Researcher: The target is a DUF4920 domain-containing protein from Bacteroidota, possibly a single domain of it, with this sequence: MKKLIYLIACAFILIFHQANAQEVSYFGEKITESGAIEATKLSEKMKDKKTMEAKVTGTIVEVCKKKGCWMTVDIGNNQKMRVTFKDYAFFVPKDANGQKVVIEGVAQKEVTDVATLKHYAEDAGKSKEEIEKINKPKEELTFEAKGVIIKKK

The starting minibinder is: NEAVEDFYEHLVQVARPKSRQHRRALRDIRDILRRAARTGDWAQAEREILRILDRFRGRLRRMLRNLILAFIEDQ

The two are predicted to dock like this:
């Protein structure tokens, strides 16, 4: 009885340790996971602020194919937040799509007016028809990260 | 070159250029990168771009410099 209970307890501890093992990579400034808010709650936490220091956890949707110089994080409602890296002094792996992330830095709500959007489209060589379809300001949530944690699945 | 075009779109998103001067500077950088992609002369592209970056100031100049040099190094 006691020997069997001991063997079961040891097996459970070993299984539990393996199930919790996760590779974690750090980029930029060293940060911790504690106190992170969910990315889906970030806009609500900002309320009407245009900028806010924040620590955020979420899921990476896409990383820039060439240098990993930006990524997008799922913020719910089929929306993504573009994440850039402070001063472009560090980058993330290109193959991090779908992995869990913690970012710390500055969140920003940006609005680009119609006239400016049309200028960007003209500069990009878009057709007159494409430019004429631009009739609403672009509202976006962006994040400049000083530090990033990527948790490999 | 798809890589240059994607990178130019990112430069616009980073700089959010409001002035005609800044928008023109980013187009000039794109044209230099397009030529470098055709010729392979990335050293010449770097020299030309560093001169163009004088049209920007402060933190924006530093950010654009770091980003563009990292792109060139990856080529």
């Amino acid at each position: 009885m006691k020997k069997l209970i001991y063997l079961i307890a040891c097996a459970f501890i070993l299984i539990f340790h393996q199930a919790n093992a996760q590779e974690v990579s750090y980029f930029g400034e060293k940060i911790t996971e504690s106190g992170a808010i969910e990315a889906t709650k970030l806009s609500e936490k900002m309320k009407d602020k245009k900028t806010m220091e924040a620590k955020v956890t979420g899921t990476i949707v896409e990383v820039c194919k060439k240098k990993g110089c930006w990524m997008t994080v799922d913020i719910g409602n089929n929306q993504k937040m573009r994440v850039t890296f402070k001063d472009y002094a560090f980058f993330v792996p290109k193959d991090a799509n779908g992995q869990k992330v913690v970012i710390e830095g500055v969140a920003q709500k940006e609005v680009t007016d119609v006239a400016t959007l049309k200028h960007y489209a003209e500069d990009a060589g878009k057709s007159k028809e494409e430019i004429e379809k631009i009739n609403k300001p672009k509202e976006e949530l962006t994040f400049e990260a000083k530090g990033v944690i990527i948790k490999k699945k | 070159n798809e890589a240059v075009e994607d990178f130019y779109e990112h430069l616009v998103q980073v700089a959010r250029p409001k002035s005609r001067q800044h928008r023109r500077a980013l187009r000039d950088i794109r044209d230099i990168l397009r030529r470098a992609a055709r010729t392979g002369d990335w050293a010449q592209a770097e020299r030309e771009i560093l001169r163009i970056l004088d049209r920007f100031r402060g933190r924006l100049r530093r950010m654009l410099r770091n980003l563009i040099l990292a792109f060139i190094e990856d080529q």

Modeller: Every structure and binding outcome we discuss is a computational prediction, not a measurement.

Researcher: What does Y8F do in the binder's first helix?

Modeller: It ranks worse than the starting design. Y8 only grazes the target's D123 and A124, yet without its hydroxyl the binder has no reliable modelled placement. Such faint contacts do not explain the loss.

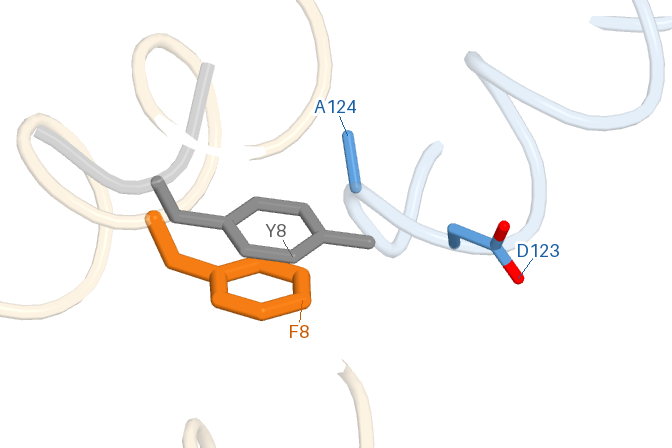
Y8F is shown near target D123 and A124, with the old side chain gray, the new one orange and target residues blue. These views use one predicted model apiece and draw its polar contacts as dashes; the text follows the consensus of the predictions, so the two can differ.

Researcher: And Q13W, further along that helix?

Modeller: This candidate is predicted to bind much more tightly and becomes the best design so far. Q13 hardly reaches the target's R82, whereas tryptophan lies against R82, T84, E140 and T142 and hydrogen-bonds to E140. Its broad ring probably covers this strand surface while its NH supplies a polar partner. The binder's H10 also gains a hydrogen bond to R82, and the binder's R16 is no longer close to that like charge.

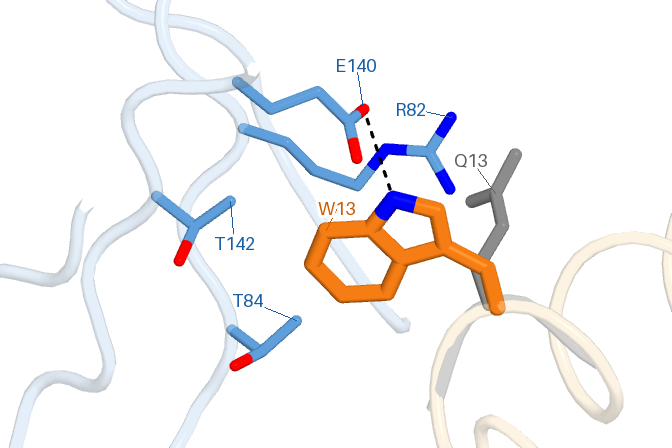
Q13W is shown with target R82, T84, E140 and T142.

Researcher: With tryptophan carried forward, how does W13Y compare?

Modeller: It ranks worse. Tyrosine still meets the target's R82 and T142 but gives up T84 and E140, including the hydrogen bond. An aromatic ring alone seems insufficient to match tryptophan's reach and donor position.

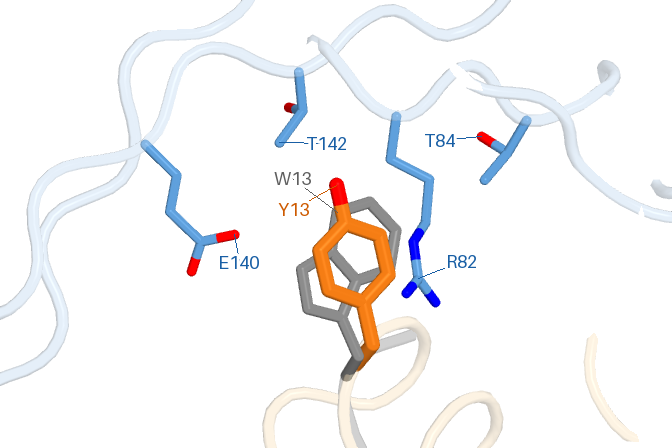
W13Y is shown with target R82, T84, E140 and T142.

Researcher: What about R30K in the second helix together with R62Y in the fourth?

Modeller: The pair is predicted to be strongly deleterious. In the best design so far, R30 hydrogen-bonds to the backbone of target D123, and R62 just brushes target D87. The candidate has no dependable pose from which to read new contacts, and neither edit can be blamed individually.

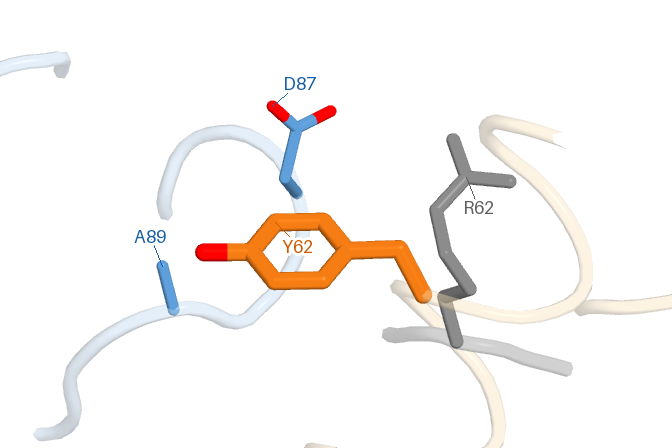
R62Y is shown near target D87 and A89.

Researcher: How does H10L fare in the first helix?

Modeller: Binding is predicted to be weaker. H10 rests against the target's W70 and hydrogen-bonds to its R82 and Y88. Leucine preserves the W70 contact but has no polar side-chain atoms, so the missing hydrogen bonds are the likely cost.

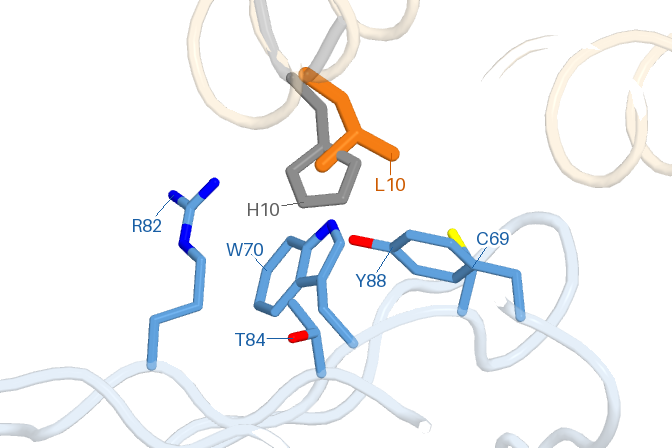
H10L is shown with target C69, W70, R82, T84 and Y88.

Researcher: What happens with R16D, in the loop after that helix?

Modeller: It ranks far worse. R16 lies along the target's E110, hydrogen-bonds to T112 and forms a salt bridge with E140. With aspartate, the complex cannot be modelled with confidence. A negative charge facing those glutamates would plausibly be repelled.

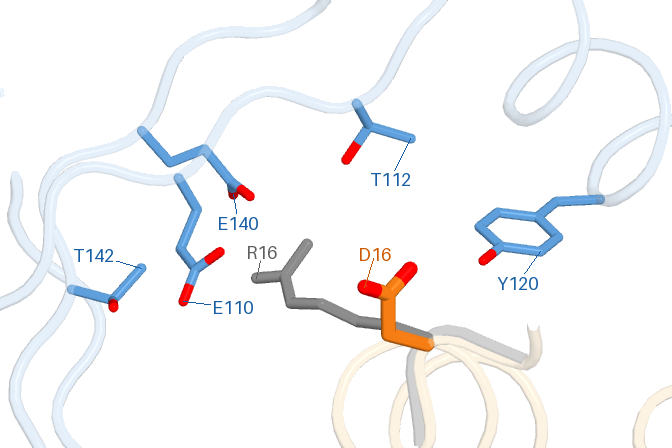
R16D, with the variant laid onto the earlier design's pose, is shown with target E110, T112, Y120, E140 and T142.

Researcher: And R27H in the second helix?

Modeller: The prediction is much weaker binding. R27 sits against the target's D123 in a salt bridge, while the shorter, mostly neutral histidine scarcely reaches it. The binder's R23 also loses its bridge to D123 and its contact with target Y120. Binder Y8 now leans on D123, but that apparently cannot replace the charge pairing.

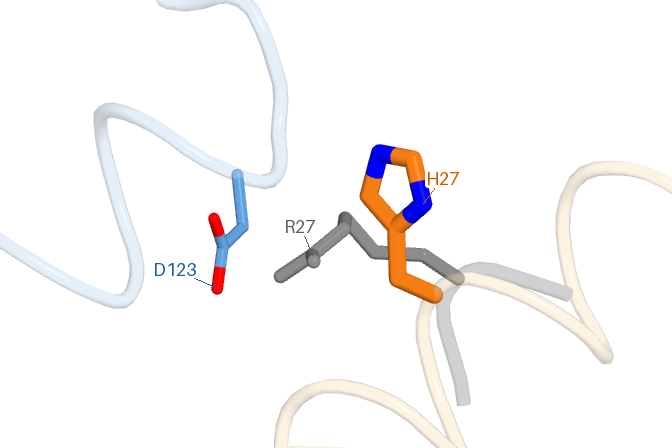
R27H is shown with target D123.

Researcher: Back in the loop, what does R16Q give?

Modeller: It ranks worse than the best design so far. Glutamine only skims the target's T112 and Y120, giving up arginine's E110 contact, T112 hydrogen bond and E140 salt bridge. The penalty is smaller than with aspartate, consistent with removing an attraction without adding a repulsion.

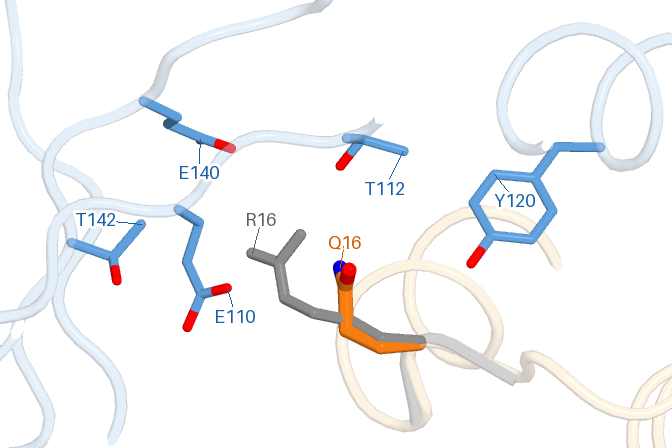
R16Q is shown with target E110, T112, Y120, E140 and T142.

Researcher: What is the result of W13D?

Modeller: A large drop in predicted binding. Aspartate makes only glancing contact with the target's R82, leaving behind the surface and hydrogen bond that tryptophan engages. Binder H10 loses its bond to R82 as well. Binder R16 gains a salt bridge to target E110, which seems poor compensation for the ring.

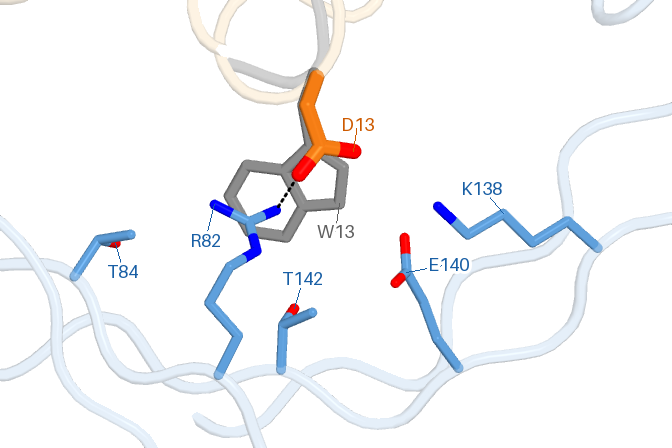
W13D is shown with target R82, T84, K138, E140 and T142.

Researcher: And W13D combined with R59K in the fourth helix?

Modeller: This candidate also ranks far worse than the best design so far. D13 does form a salt bridge with the target's R82 here, but tryptophan's broad contact is gone. R59 bridges to target D87 and E144, whereas lysine holds only E144. Binder R62 settles against D87, and H10 loses its hydrogen bonds to R82 and Y88. Since W13D is very costly alone, the effect of R59K remains unclear.

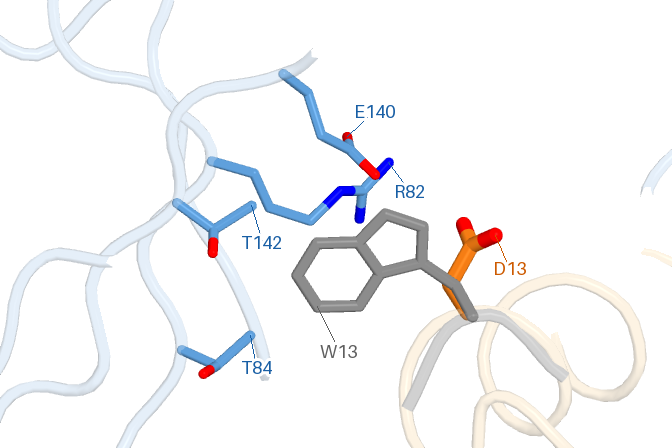
W13D is shown with target R82, T84, E140 and T142.

Researcher: How about A70Q, later in the fourth helix?

Modeller: It is predicted to be deleterious. Both alanine and glutamine touch the target's K67 and F91, so the contacts give no clear reason. A small nonpolar side chain may simply sit more comfortably beside the F91 ring.

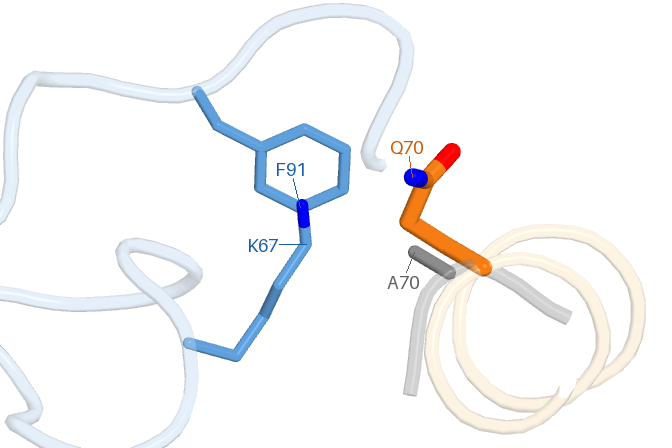
A70Q is shown with target K67 and F91.

Researcher: What does R16M do?

Modeller: It ranks far worse. Methionine retains the contact with target E110 but loses the T112 hydrogen bond and E140 salt bridge. A long nonpolar chain appears to be a poor stand-in for arginine on this acidic patch.

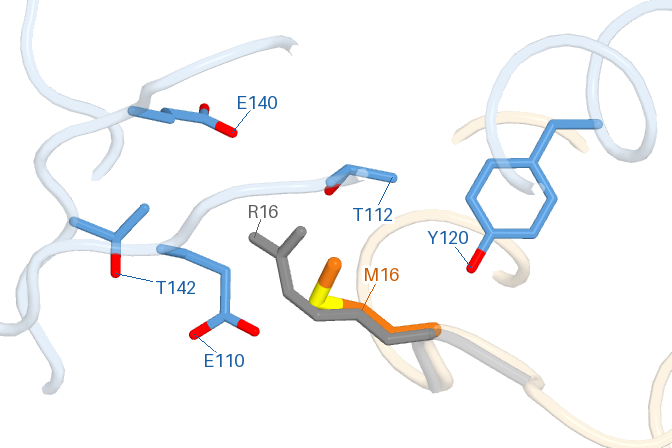
R16M is shown with target E110, T112, Y120, E140 and T142.

Researcher: And R23A in the second helix?

Modeller: The candidate is predicted to bind more weakly. R23 stretches across the target helix at H119, Y120 and D123, forming a salt bridge with D123, which alanine hardly reaches. The binder's loop also loses R16's bridge to target E140 and P17's backbone hydrogen bond to target Y120. This suggests R23 helps seat the neighbouring loop.

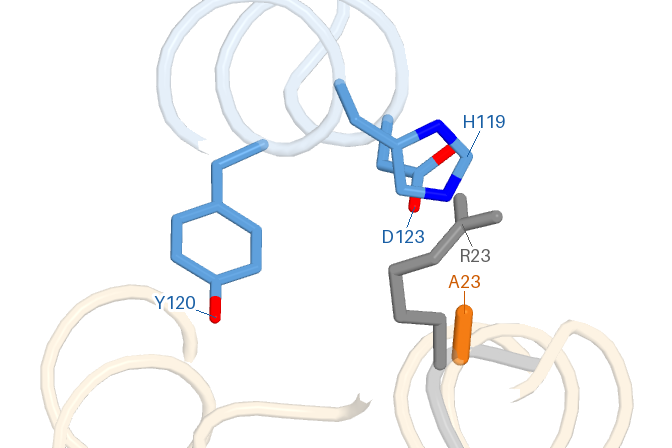
R23A is shown with target H119, Y120 and D123.

Researcher: Within that loop, what comes of P17E?

Modeller: It is predicted to be highly deleterious. P17 nestles against the target's Y120 and hydrogen-bonds to it through the backbone, but the glutamate candidate finds no convincing pose. Proline may both stiffen the loop and offer a nonpolar face to the tyrosine ring.

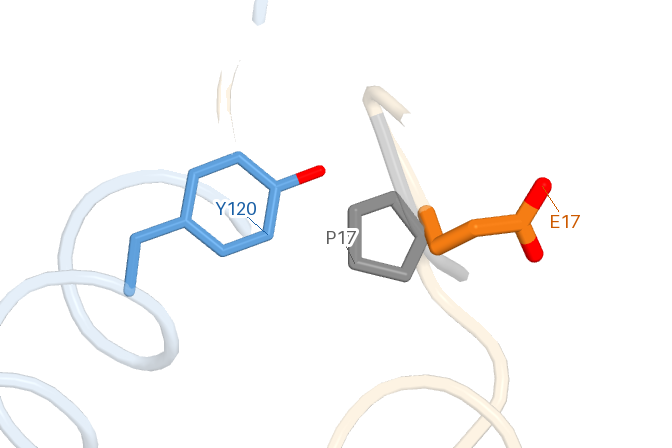
P17E, with the variant laid onto the earlier design's pose, is shown with target Y120.

Researcher: What about F71W in the fourth helix?

Modeller: It ranks better and becomes the best design so far, alongside the retained Q13W. Neither ring makes lasting contact with the target, so the interface does not explain the gain. An effect on the binder's own packing is possible.

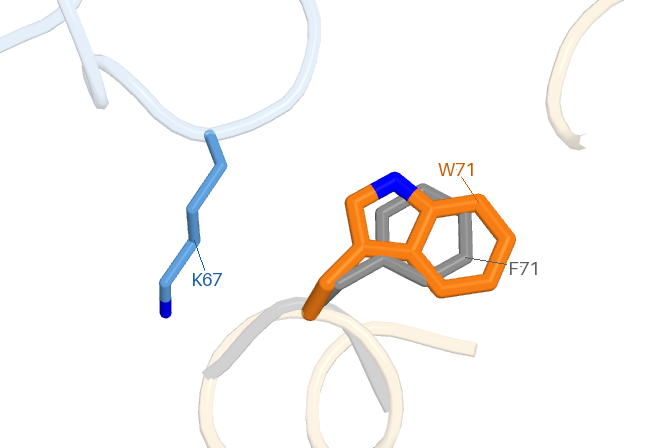
F71W is shown near target K67.

Researcher: On that background, how do F7L in the first helix and M63Q in the fourth do together?

Modeller: They are predicted to be strongly beneficial, and both carry forward. Position 7 has no persistent target contact before or after. Q63 keeps methionine's contact with target Y88 and adds a hydrogen bond to target E144, which suits an amide between an aromatic ring and an acid. Binder E9 gains a salt bridge to target R82, while binder V14 loses its Y88 contact and R59 its bridge to D87. The new polar links may help, but neither edit appears alone, so the credit cannot be divided.

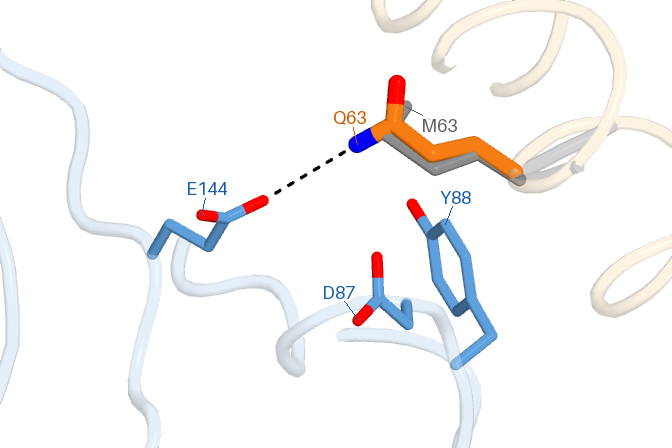
M63Q is shown with target D87, Y88 and E144.

Researcher: And R16Y?

Modeller: It ranks worse than the best design so far. Here R16 contacts target E110, forms a salt bridge with E140 and hydrogen-bonds through its backbone to Y120. Tyrosine instead rests on T112 and hydrogen-bonds to the backbone of target V111. Like every other replacement at this position, it lacks the positive charge, which probably accounts for part of the loss.

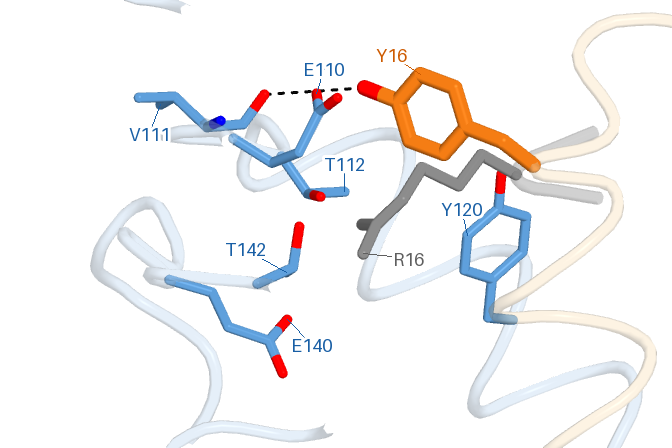
R16Y is shown with target E110, V111, T112, Y120, E140 and T142.

Researcher: Which design is best overall?

Modeller: The one carrying F7L, Q13W, M63Q and F71W, which ranks far better than the start and has a confidently predicted interface: NEAVEDLYEHLVWVARPKSRQHRRALRDIRDILRRAARTGDWAQAEREILRILDRFRGRLRRQLRNLILAWIEDQ

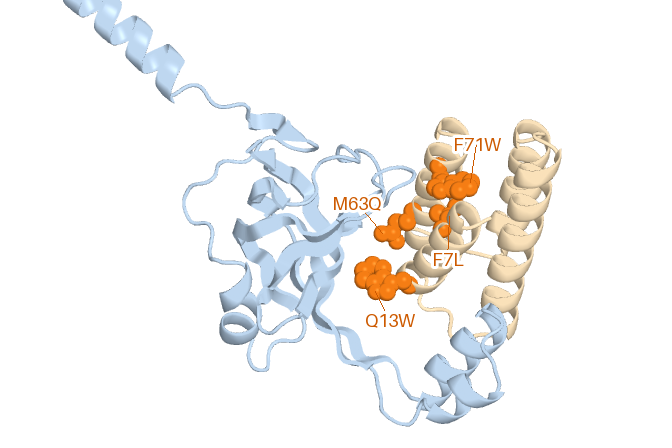
The whole final complex is shown with the target pale blue, the binder pale orange and the side chains that differ from the start as orange spheres.

Researcher: What does this target want from a binder?

Modeller: On the target's strands, the predictions favor tryptophan at binder position 13, covering R82, T84, E140 and T142, and arginine at 16, facing E110 and E140. Histidine at 10 suits a spot that offers both contact with W70 and hydrogen bonds to R82 and Y88.

At the target's helix, they favor proline at 17 against Y120 and arginines at 23 and 27 paired with D123, whose backbone is also held by binder R30.

Along the target's loops, alanine is preferred to glutamine at binder position 70, beside F91. The final model also places binder L67 against C69 and Y88 and binder D74 in a salt bridge with K67, though neither position is varied. Q63, linking target Y88 and E144, is supported only together with L7. Y8 and W71 are favored for reasons the contacts leave open.

The predictions argue against shrinking W13, removing the positive charges at 16, 23 or 27, putting acids at 13, 16 or 17, and swapping the polar side chains at 10 or 16 for purely nonpolar ones.